Side-chain swaps in a minibinder against a bacterial four helix bundle protein

The site on this bacterial four helix bundle protein poses a mixed chemical problem: a strip of nonpolar side chains runs along its helices, bordered by acidic and basic residues and ending in loops. The binder is an 86-residue minibinder with three helices. All complexes described here are computed models, and the binding outcomes are predictions drawn from them, not measurements.

Target sequence: MPFLFEKLDVYRKSIDFADSICELTKDFPRGNYYLADQLNRASLSISANIAEGNGRYHKADRANFFRMARGSAFECVPVLEICFRRGLIEKEKSEVLKKTIEEISKMLSGLINKQNINQL

Starting binder: NEELLRQLRDLRDFLRRKLRGRQQSLADNQAALAAAGGDSERLKRNIAVDRALIDFIQRFIAFIDRLIAAVENGDDAEFERLLYNN

Structure prediction before any mutation:
């Protein structure tokens, strides 16, 4: 059962993030739907890739899906910055969401590193 | 196993709360789209987003339910299978 609680924790945080993105983007004006689409797709991909990684038999495959989840988290950053610069989200909200991305990314990096160590 | 069950049940409760919220959002968006005569690209996009997240949350709840059942039944082999092979 090593890593189980860490996996559950990053799952919970990724779902909470995806839910927050759904709420953030629901009222985006016409002309900005592309940004809403990018954020919603990337945020849900974090959760989906974590789920896919947990189902993989090989540790290397698990680590690769966790890297893809981390990549999806990083995809959100430039899109959030564009949203902030266009006035679609407030500065404080943008900072909180970027902080959440950093937290998710650190948790995923820890899981990736633990896959490599436990291979030995 | 009591701490493990507590953590799994807490996660399930969290997911059920998120599910209920998304289901309410979906219902509200569907009613608003109907009131608009089906003529709102924004509402159609929001409905699709709600459905995708609901579907994912429902699948994850089902997985957590099976983990809980395996722990409650003392079925360590099933617990390991669920955790590493699905």
């Amino acid at each position: 059962m090593p890593f189980l609680f860490e996996k559950l924790d990053v799952y919970r945080k990724s779902i909470d993030f995806a839910d927050s993105i759904c709420e953030l983007t629901k009222d985006f004006p016409r002309g900005n739907y592309y940004l809403a689409d990018q954020l919603n797709r990337a945020s849900l991909s974090i959760s989906a890739n974590i789920a896919e990684g947990n189902g993989r038999y090989h540790k290397a495959d698990r680590a690769n899906f966790f890297r893809m989840a981390r990549g999806s988290a990083f995809e959100c950053v430039p899109v959030l910055e564009i949203c902030f610069r266009r006035g679609l989200i407030e500065k404080e909200k943008s900072e909180v969401l970027k902080k959440t991305i950093e937290e998710i990314s650190k948790m995923l990096s820890g899981l990736i590193n633990k896959q490599n160590i436990n291979q030995l | 196993n009591e701490e493990l069950l507590r953590q799994l049940r807490d996660l399930r409760d969290f997911l059920r709360r998120k599910l209920r919220g998304r289901q309410q959002s979906l219902a509200d968006n569907q009613a608003a789209l109907a009131a608009a005569g089906g003529d709102s690209e924004r509402l159609k996009r929001n409905i699709a987003v709600d459905r995708a997240l609901i579907d994912f949350i429902q699948r994850f709840i089902a997985f957590i339910d099976r983990l809980i059942a395996a722990v409650e039944n003392g079925d360590d082999a099933e617990f390991e299978r669920l955790l590493y092979n699905n």

Each round applies one or more swaps to the incumbent, the best binder so far. The first makes R45F in helix 2, where arginine lies against target Tyr33 and forms a salt bridge with Asp37. The swap is predicted to impair binding. Phenylalanine touches target Ala36 and Asp37, but the charge pairing is gone, and both it and binder Glu41 lack contact with Tyr33, which probably explains the loss.

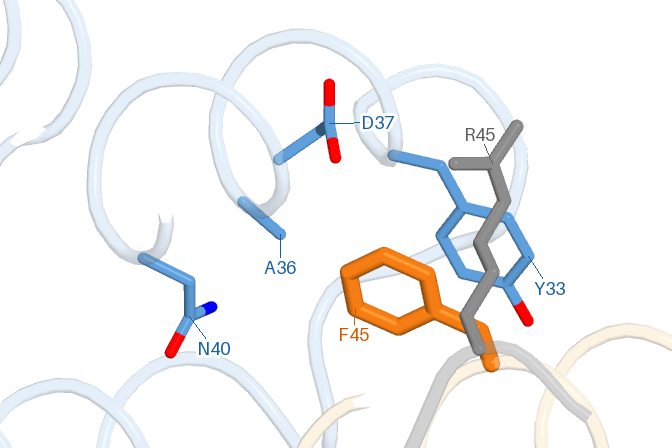
R45F beside target Tyr33, Ala36, Asp37 and Asn40, with the old side chain gray, the new one orange and target residues blue. Here and below, any dashes link polar atoms that lie close in one sampled model; the text follows the consensus of the predictions, so the two can differ.

L4Y replaces a helix 1 leucine that rests on target Met1 and Phe5. The variant ranks level with the incumbent and is set aside. Tyrosine keeps only the Phe5 contact, suggesting some latitude at this edge of the interface.

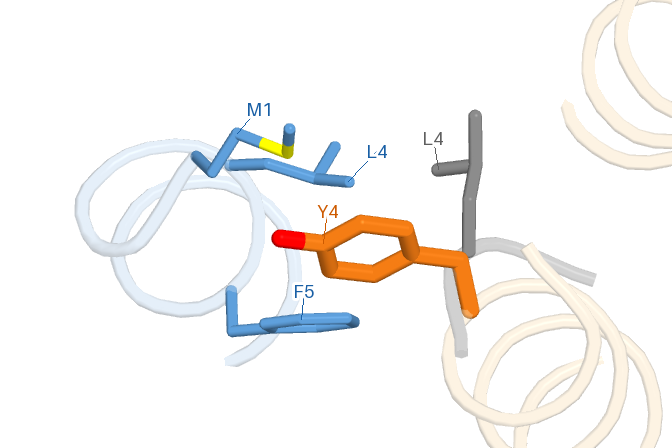
L4Y with target Met1, Leu4 and Phe5.

K18Q changes a helix 1 lysine that pairs with target Asp16 and Asp19. The predicted loss is large. Glutamine only grazes those acids and Ile15, and binder Leu15 and Leu53 also give up contacts. A neutral amide apparently cannot replace a positive charge at this acidic patch.

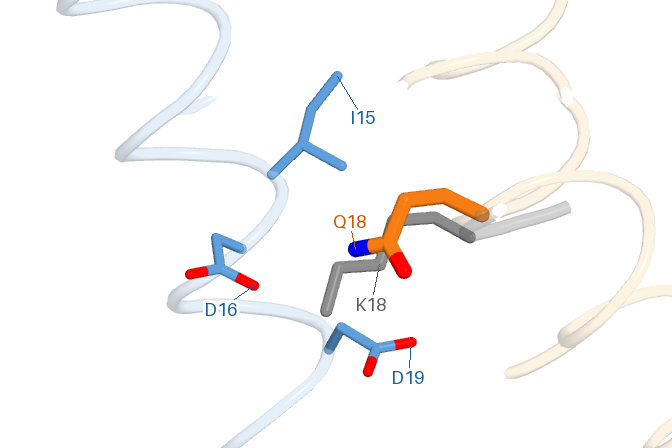
K18Q with target Ile15, Asp16 and Asp19.

The next round combines L4I, L11A and F60L. Binder Leu4 touches target Met1 and Phe5, Leu11 meets target Leu8 and Arg12, and Phe60 in helix 2 sits against target Tyr11. The variant scores above the start and becomes the incumbent. Ile4 retains Met1 and Ala11 retains Leu8, while Leu60 reaches target Ile15 as well as Tyr11. Binder Leu83 and Asn86 gain backbone hydrogen bonds to target Lys7 and Gly55, respectively. Less bulk may let the helices settle better, though no single swap can be credited.

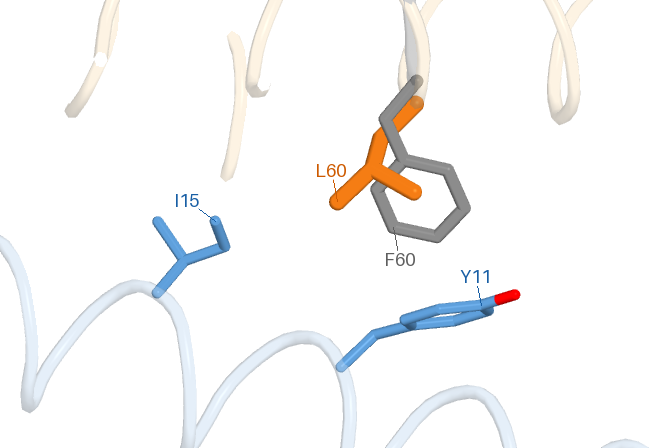
F60L with target Tyr11 and Ile15.

I57Y alters a helix 2 isoleucine that contacts target Ile15. This design is predicted to bind far worse. Tyrosine keeps that contact and adds a hydrogen bond to target Asp19, but binder Leu8, Lys18 and Leu53 lose some packing as other contacts form. The larger ring may disturb a closely fitted core.

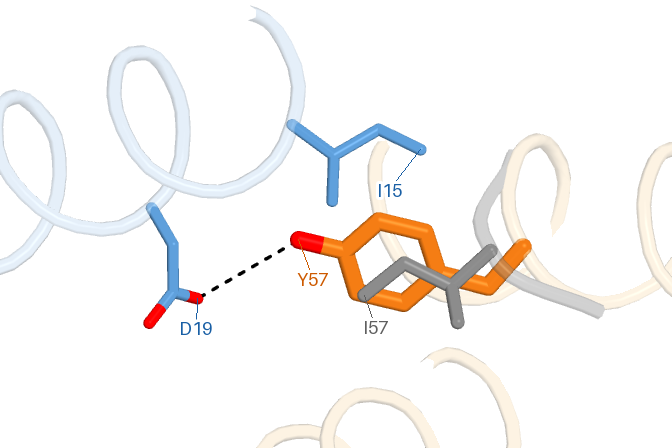
I57Y with target Ile15 and Asp19.

R22E, L60Y and F79V come together. Binder Arg22 in helix 1 bridges to target Asp19 and Glu23, Leu60 covers target Tyr11 and Ile15, and Phe79 in helix 3 touches target Met1. The combination ranks far lower, and the model cannot place the binder reliably. Repulsion between Glu22 and the target acids is a plausible cause, but the other swaps may contribute.

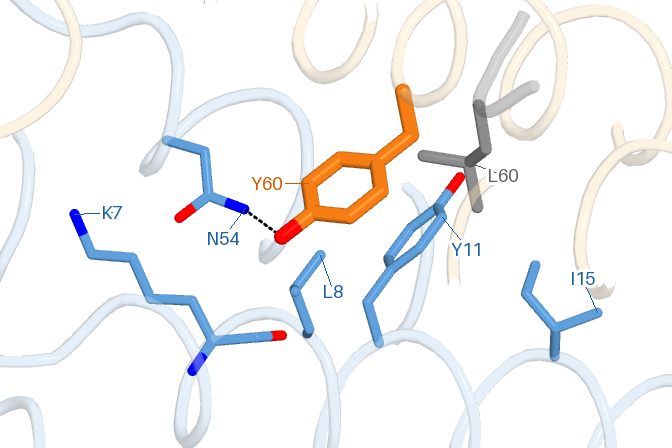
L60Y with target Lys7, Leu8, Tyr11, Ile15 and Asn54.

N86Q lengthens the binder's terminal residue, which touches target Gly55 and shares a backbone hydrogen bond with it. Predicted binding is essentially unchanged, so the incumbent stays. Glutamine bonds to the backbone of target Asn54 instead, an interaction that probably depends little on the side chain.

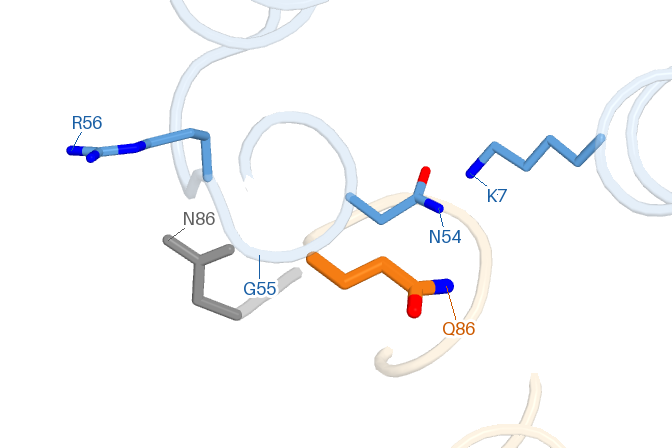
N86Q, with the old binder laid onto the new pose, near target Lys7, Asn54, Gly55 and Arg56.

Another round joins R22K, E41D and L53K. Binder Arg22 pairs with target Asp19 and Glu23; in helix 2, Glu41 leans on target Tyr33, and Leu53 nestles among target Ala18, Asp19 and Leu44. The result scores far below the incumbent. No dependable binding arrangement emerges, so contacts cannot explain it. Burying lysine in place of Leu53 could be costly, although that swap is not tested alone.

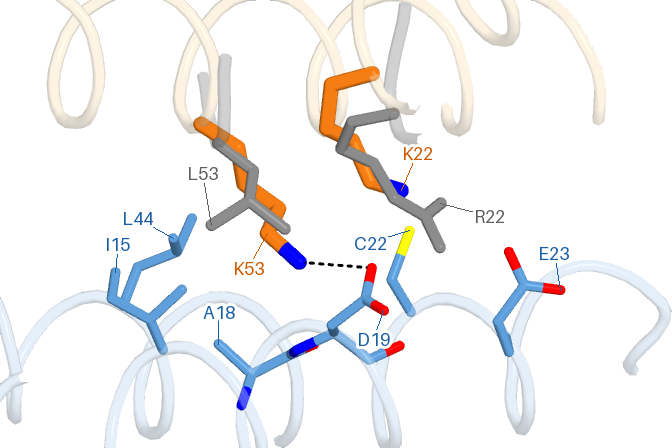
L53K and R22K with target Ile15, Ala18, Asp19, Cys22, Glu23 and Leu44.

N86T returns to the terminal asparagine and its backbone bond with target Gly55. There is neither a predicted gain nor a loss, and asparagine is retained. Threonine makes no lasting contact with the target, which suggests that the bond is dispensable.

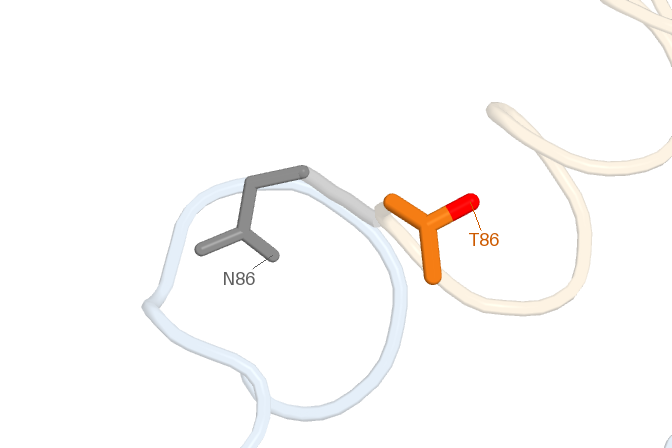
N86T, with the old binder laid onto the new pose and no target residue near enough to draw.

F14D, R45W and L83H span all three helices. Binder Phe14 lies across target Arg12 and Asp16, Arg45 rests on target Tyr33, and Leu83 contacts target Leu4 while its backbone bonds to Lys7. Together the swaps are predicted to impair binding severely. Asp14 forms a salt bridge with Arg12 but sits near the like charge of Asp16. Trp45 shifts to target Asp37, and His83 still touches Leu4 and bonds to its backbone. Charge repulsion and lost packing on target Ile15 may both matter, but their shares cannot be separated.

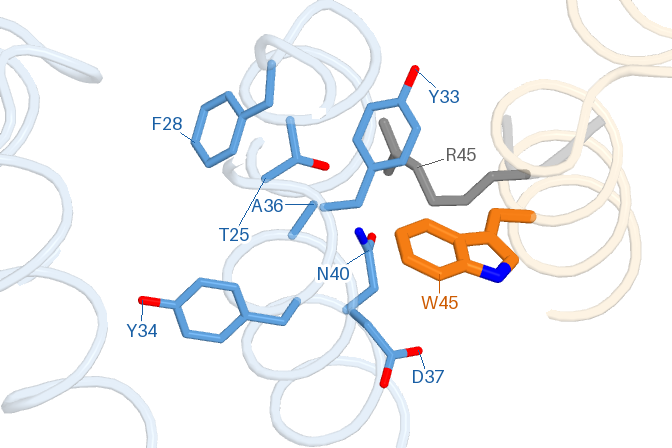
R45W with target residues including Tyr33, Ala36, Asp37 and Asn40.

N85G removes a side chain in the binder's tail that lies against target Tyr57. The predicted gain is large, and this variant becomes the incumbent. Glycine itself only brushes target Tyr57, Lys59 and Arg62. However, the backbones of binder Leu82 and Leu83 now hydrogen-bond to Arg62, and Leu60 reaches target Ala51, while Asn86 releases target Gly55. Glycine can adopt backbone angles that other residues disfavor, which probably lets the end of helix 3 and the tail fit more closely.

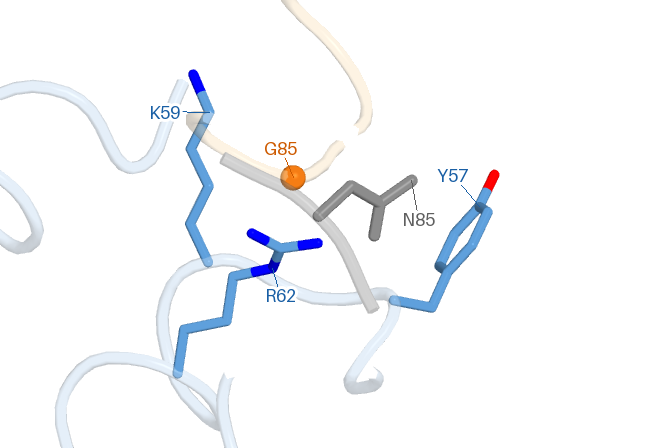
N85G, with the old binder laid onto the new pose, near target Tyr57, Lys59 and Arg62.

D10W replaces a helix 1 aspartate that scarcely reaches target Arg12. The ranking hardly moves, and the swap is not kept. Tryptophan does lie against Arg12, but this peripheral contact seems to add little.

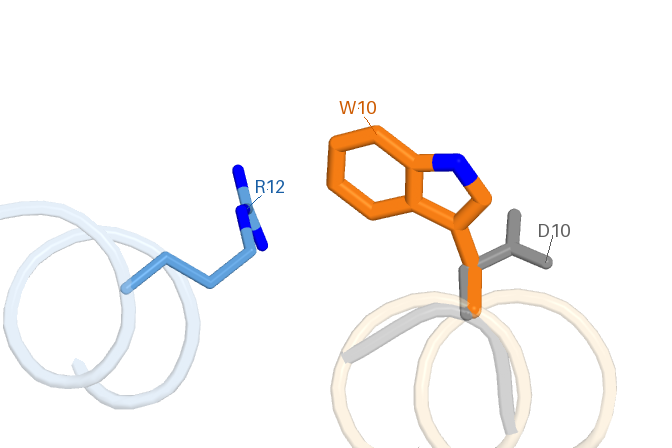
D10W with target Arg12.

L83E changes the helix 3 leucine that now touches target Phe3 and Leu4 and bonds through its backbone to Lys7 and Arg62. It ranks far lower. Glutamate keeps those bonds, adds a salt bridge to Lys7 and bonds to the Leu4 backbone, yet loses Phe3. Binder Phe79, Tyr84 and Asn86 also lose contacts. The new polar interactions apparently cannot repay the lost packing and the cost of stripping water from a carboxylate.

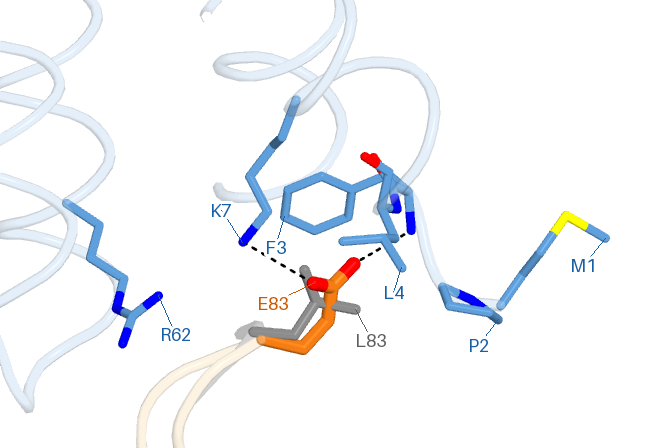
L83E with target residues including Phe3, Leu4, Lys7 and Arg62.

A52T enlarges a helix 2 alanine at the fringe of target Leu44. The variant scores about even with the incumbent, which remains. Threonine makes fuller contact with Leu44 while binder Arg22 loses touch with target Cys22, possibly an even trade.

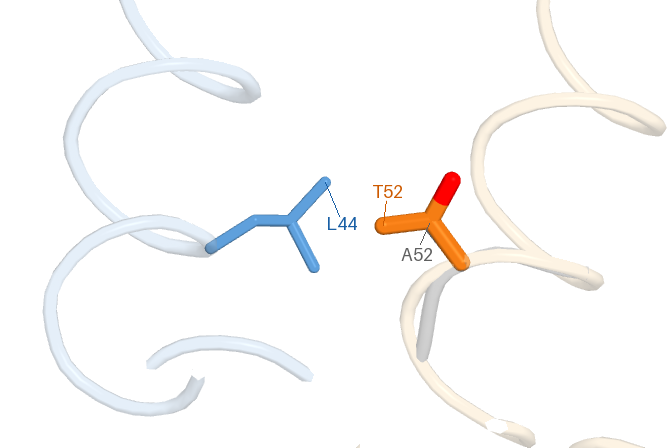
A52T with target Leu44.

L53M, F56V and L83M vary three nonpolar positions. Binder Leu53 meets target Ala18, Asp19 and Leu44; Phe56 in helix 2 covers target Leu44, Ser47 and Ala48; and Leu83 rests on target Phe3 and Leu4. Predicted binding holds steady, and the swaps are not carried forward. All those contacts persist, with Met53 adding target Cys22 and Met83 adding packing against target Lys7. These positions seem to accept other nonpolar shapes, at least in combination.

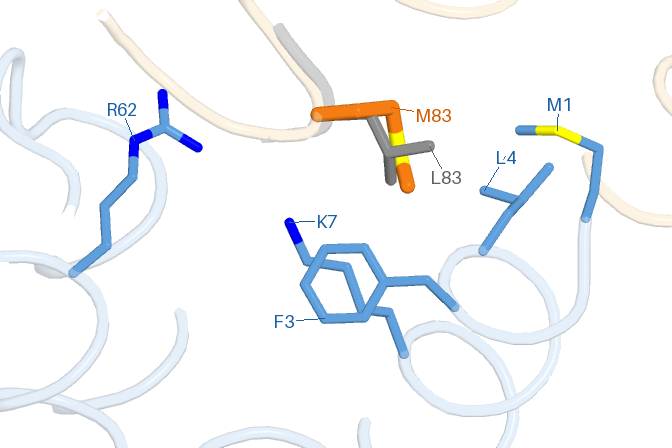
L83M with target Met1, Phe3, Leu4, Lys7 and Arg62.

R81V replaces a helix 3 arginine in glancing contact with target Arg62. It ranks alongside the incumbent without displacing it. Valine's backbone bonds to Arg62 and binder Asn86 gains a hydrogen bond to target Tyr57, while binder Arg22 loses target Cys22. The contacts do not show why the added bonds bring no benefit.

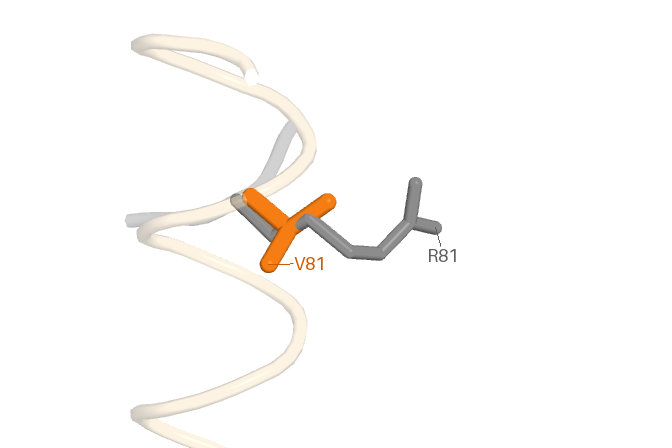
R81V, with no target residue close enough to be shown.

The best design overall carries L4I, L11A, F60L and N85G, and is predicted to bind far better than the start.

Final binder: NEEILRQLRDARDFLRRKLRGRQQSLADNQAALAAAGGDSERLKRNIAVDRALIDFIQRLIAFIDRLIAAVENGDDAEFERLLYGN

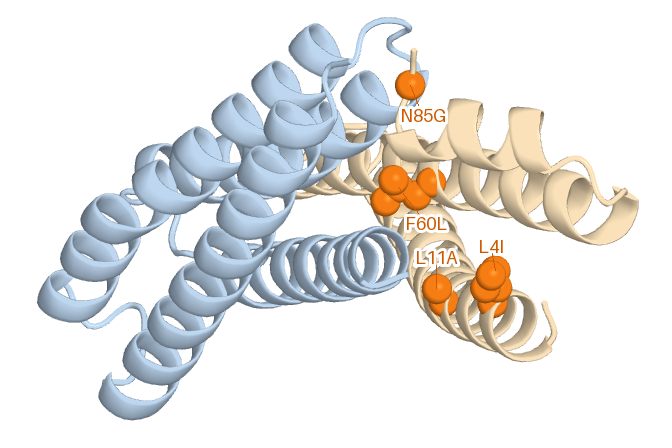
The whole final complex, with the target pale blue, the binder pale orange and side chains that differ from the start as orange spheres.

The predictions favor a binder that covers the target's nonpolar strip and matches the charges beside it. Binder positions 53, 56, 57 and 60 suit nonpolar side chains facing target Tyr11, Ile15, Ala18 and Leu44, and position 83 suits leucine or methionine against target Phe3 and Leu4. Positive charge is favored at binder Lys18, opposite target Asp16 and Asp19, and arginine at position 45, beside target Tyr33 and Asp37. Binder Arg22 probably belongs with them, though it changes only alongside other residues. Glycine is favored at binder position 85, where it accompanies new backbone bonds to target Arg62. The models disfavor neutralizing Lys18, placing an aromatic ring at 45 or 57, and putting an acid at 83, even when the swap offers a new hydrogen bond or salt bridge.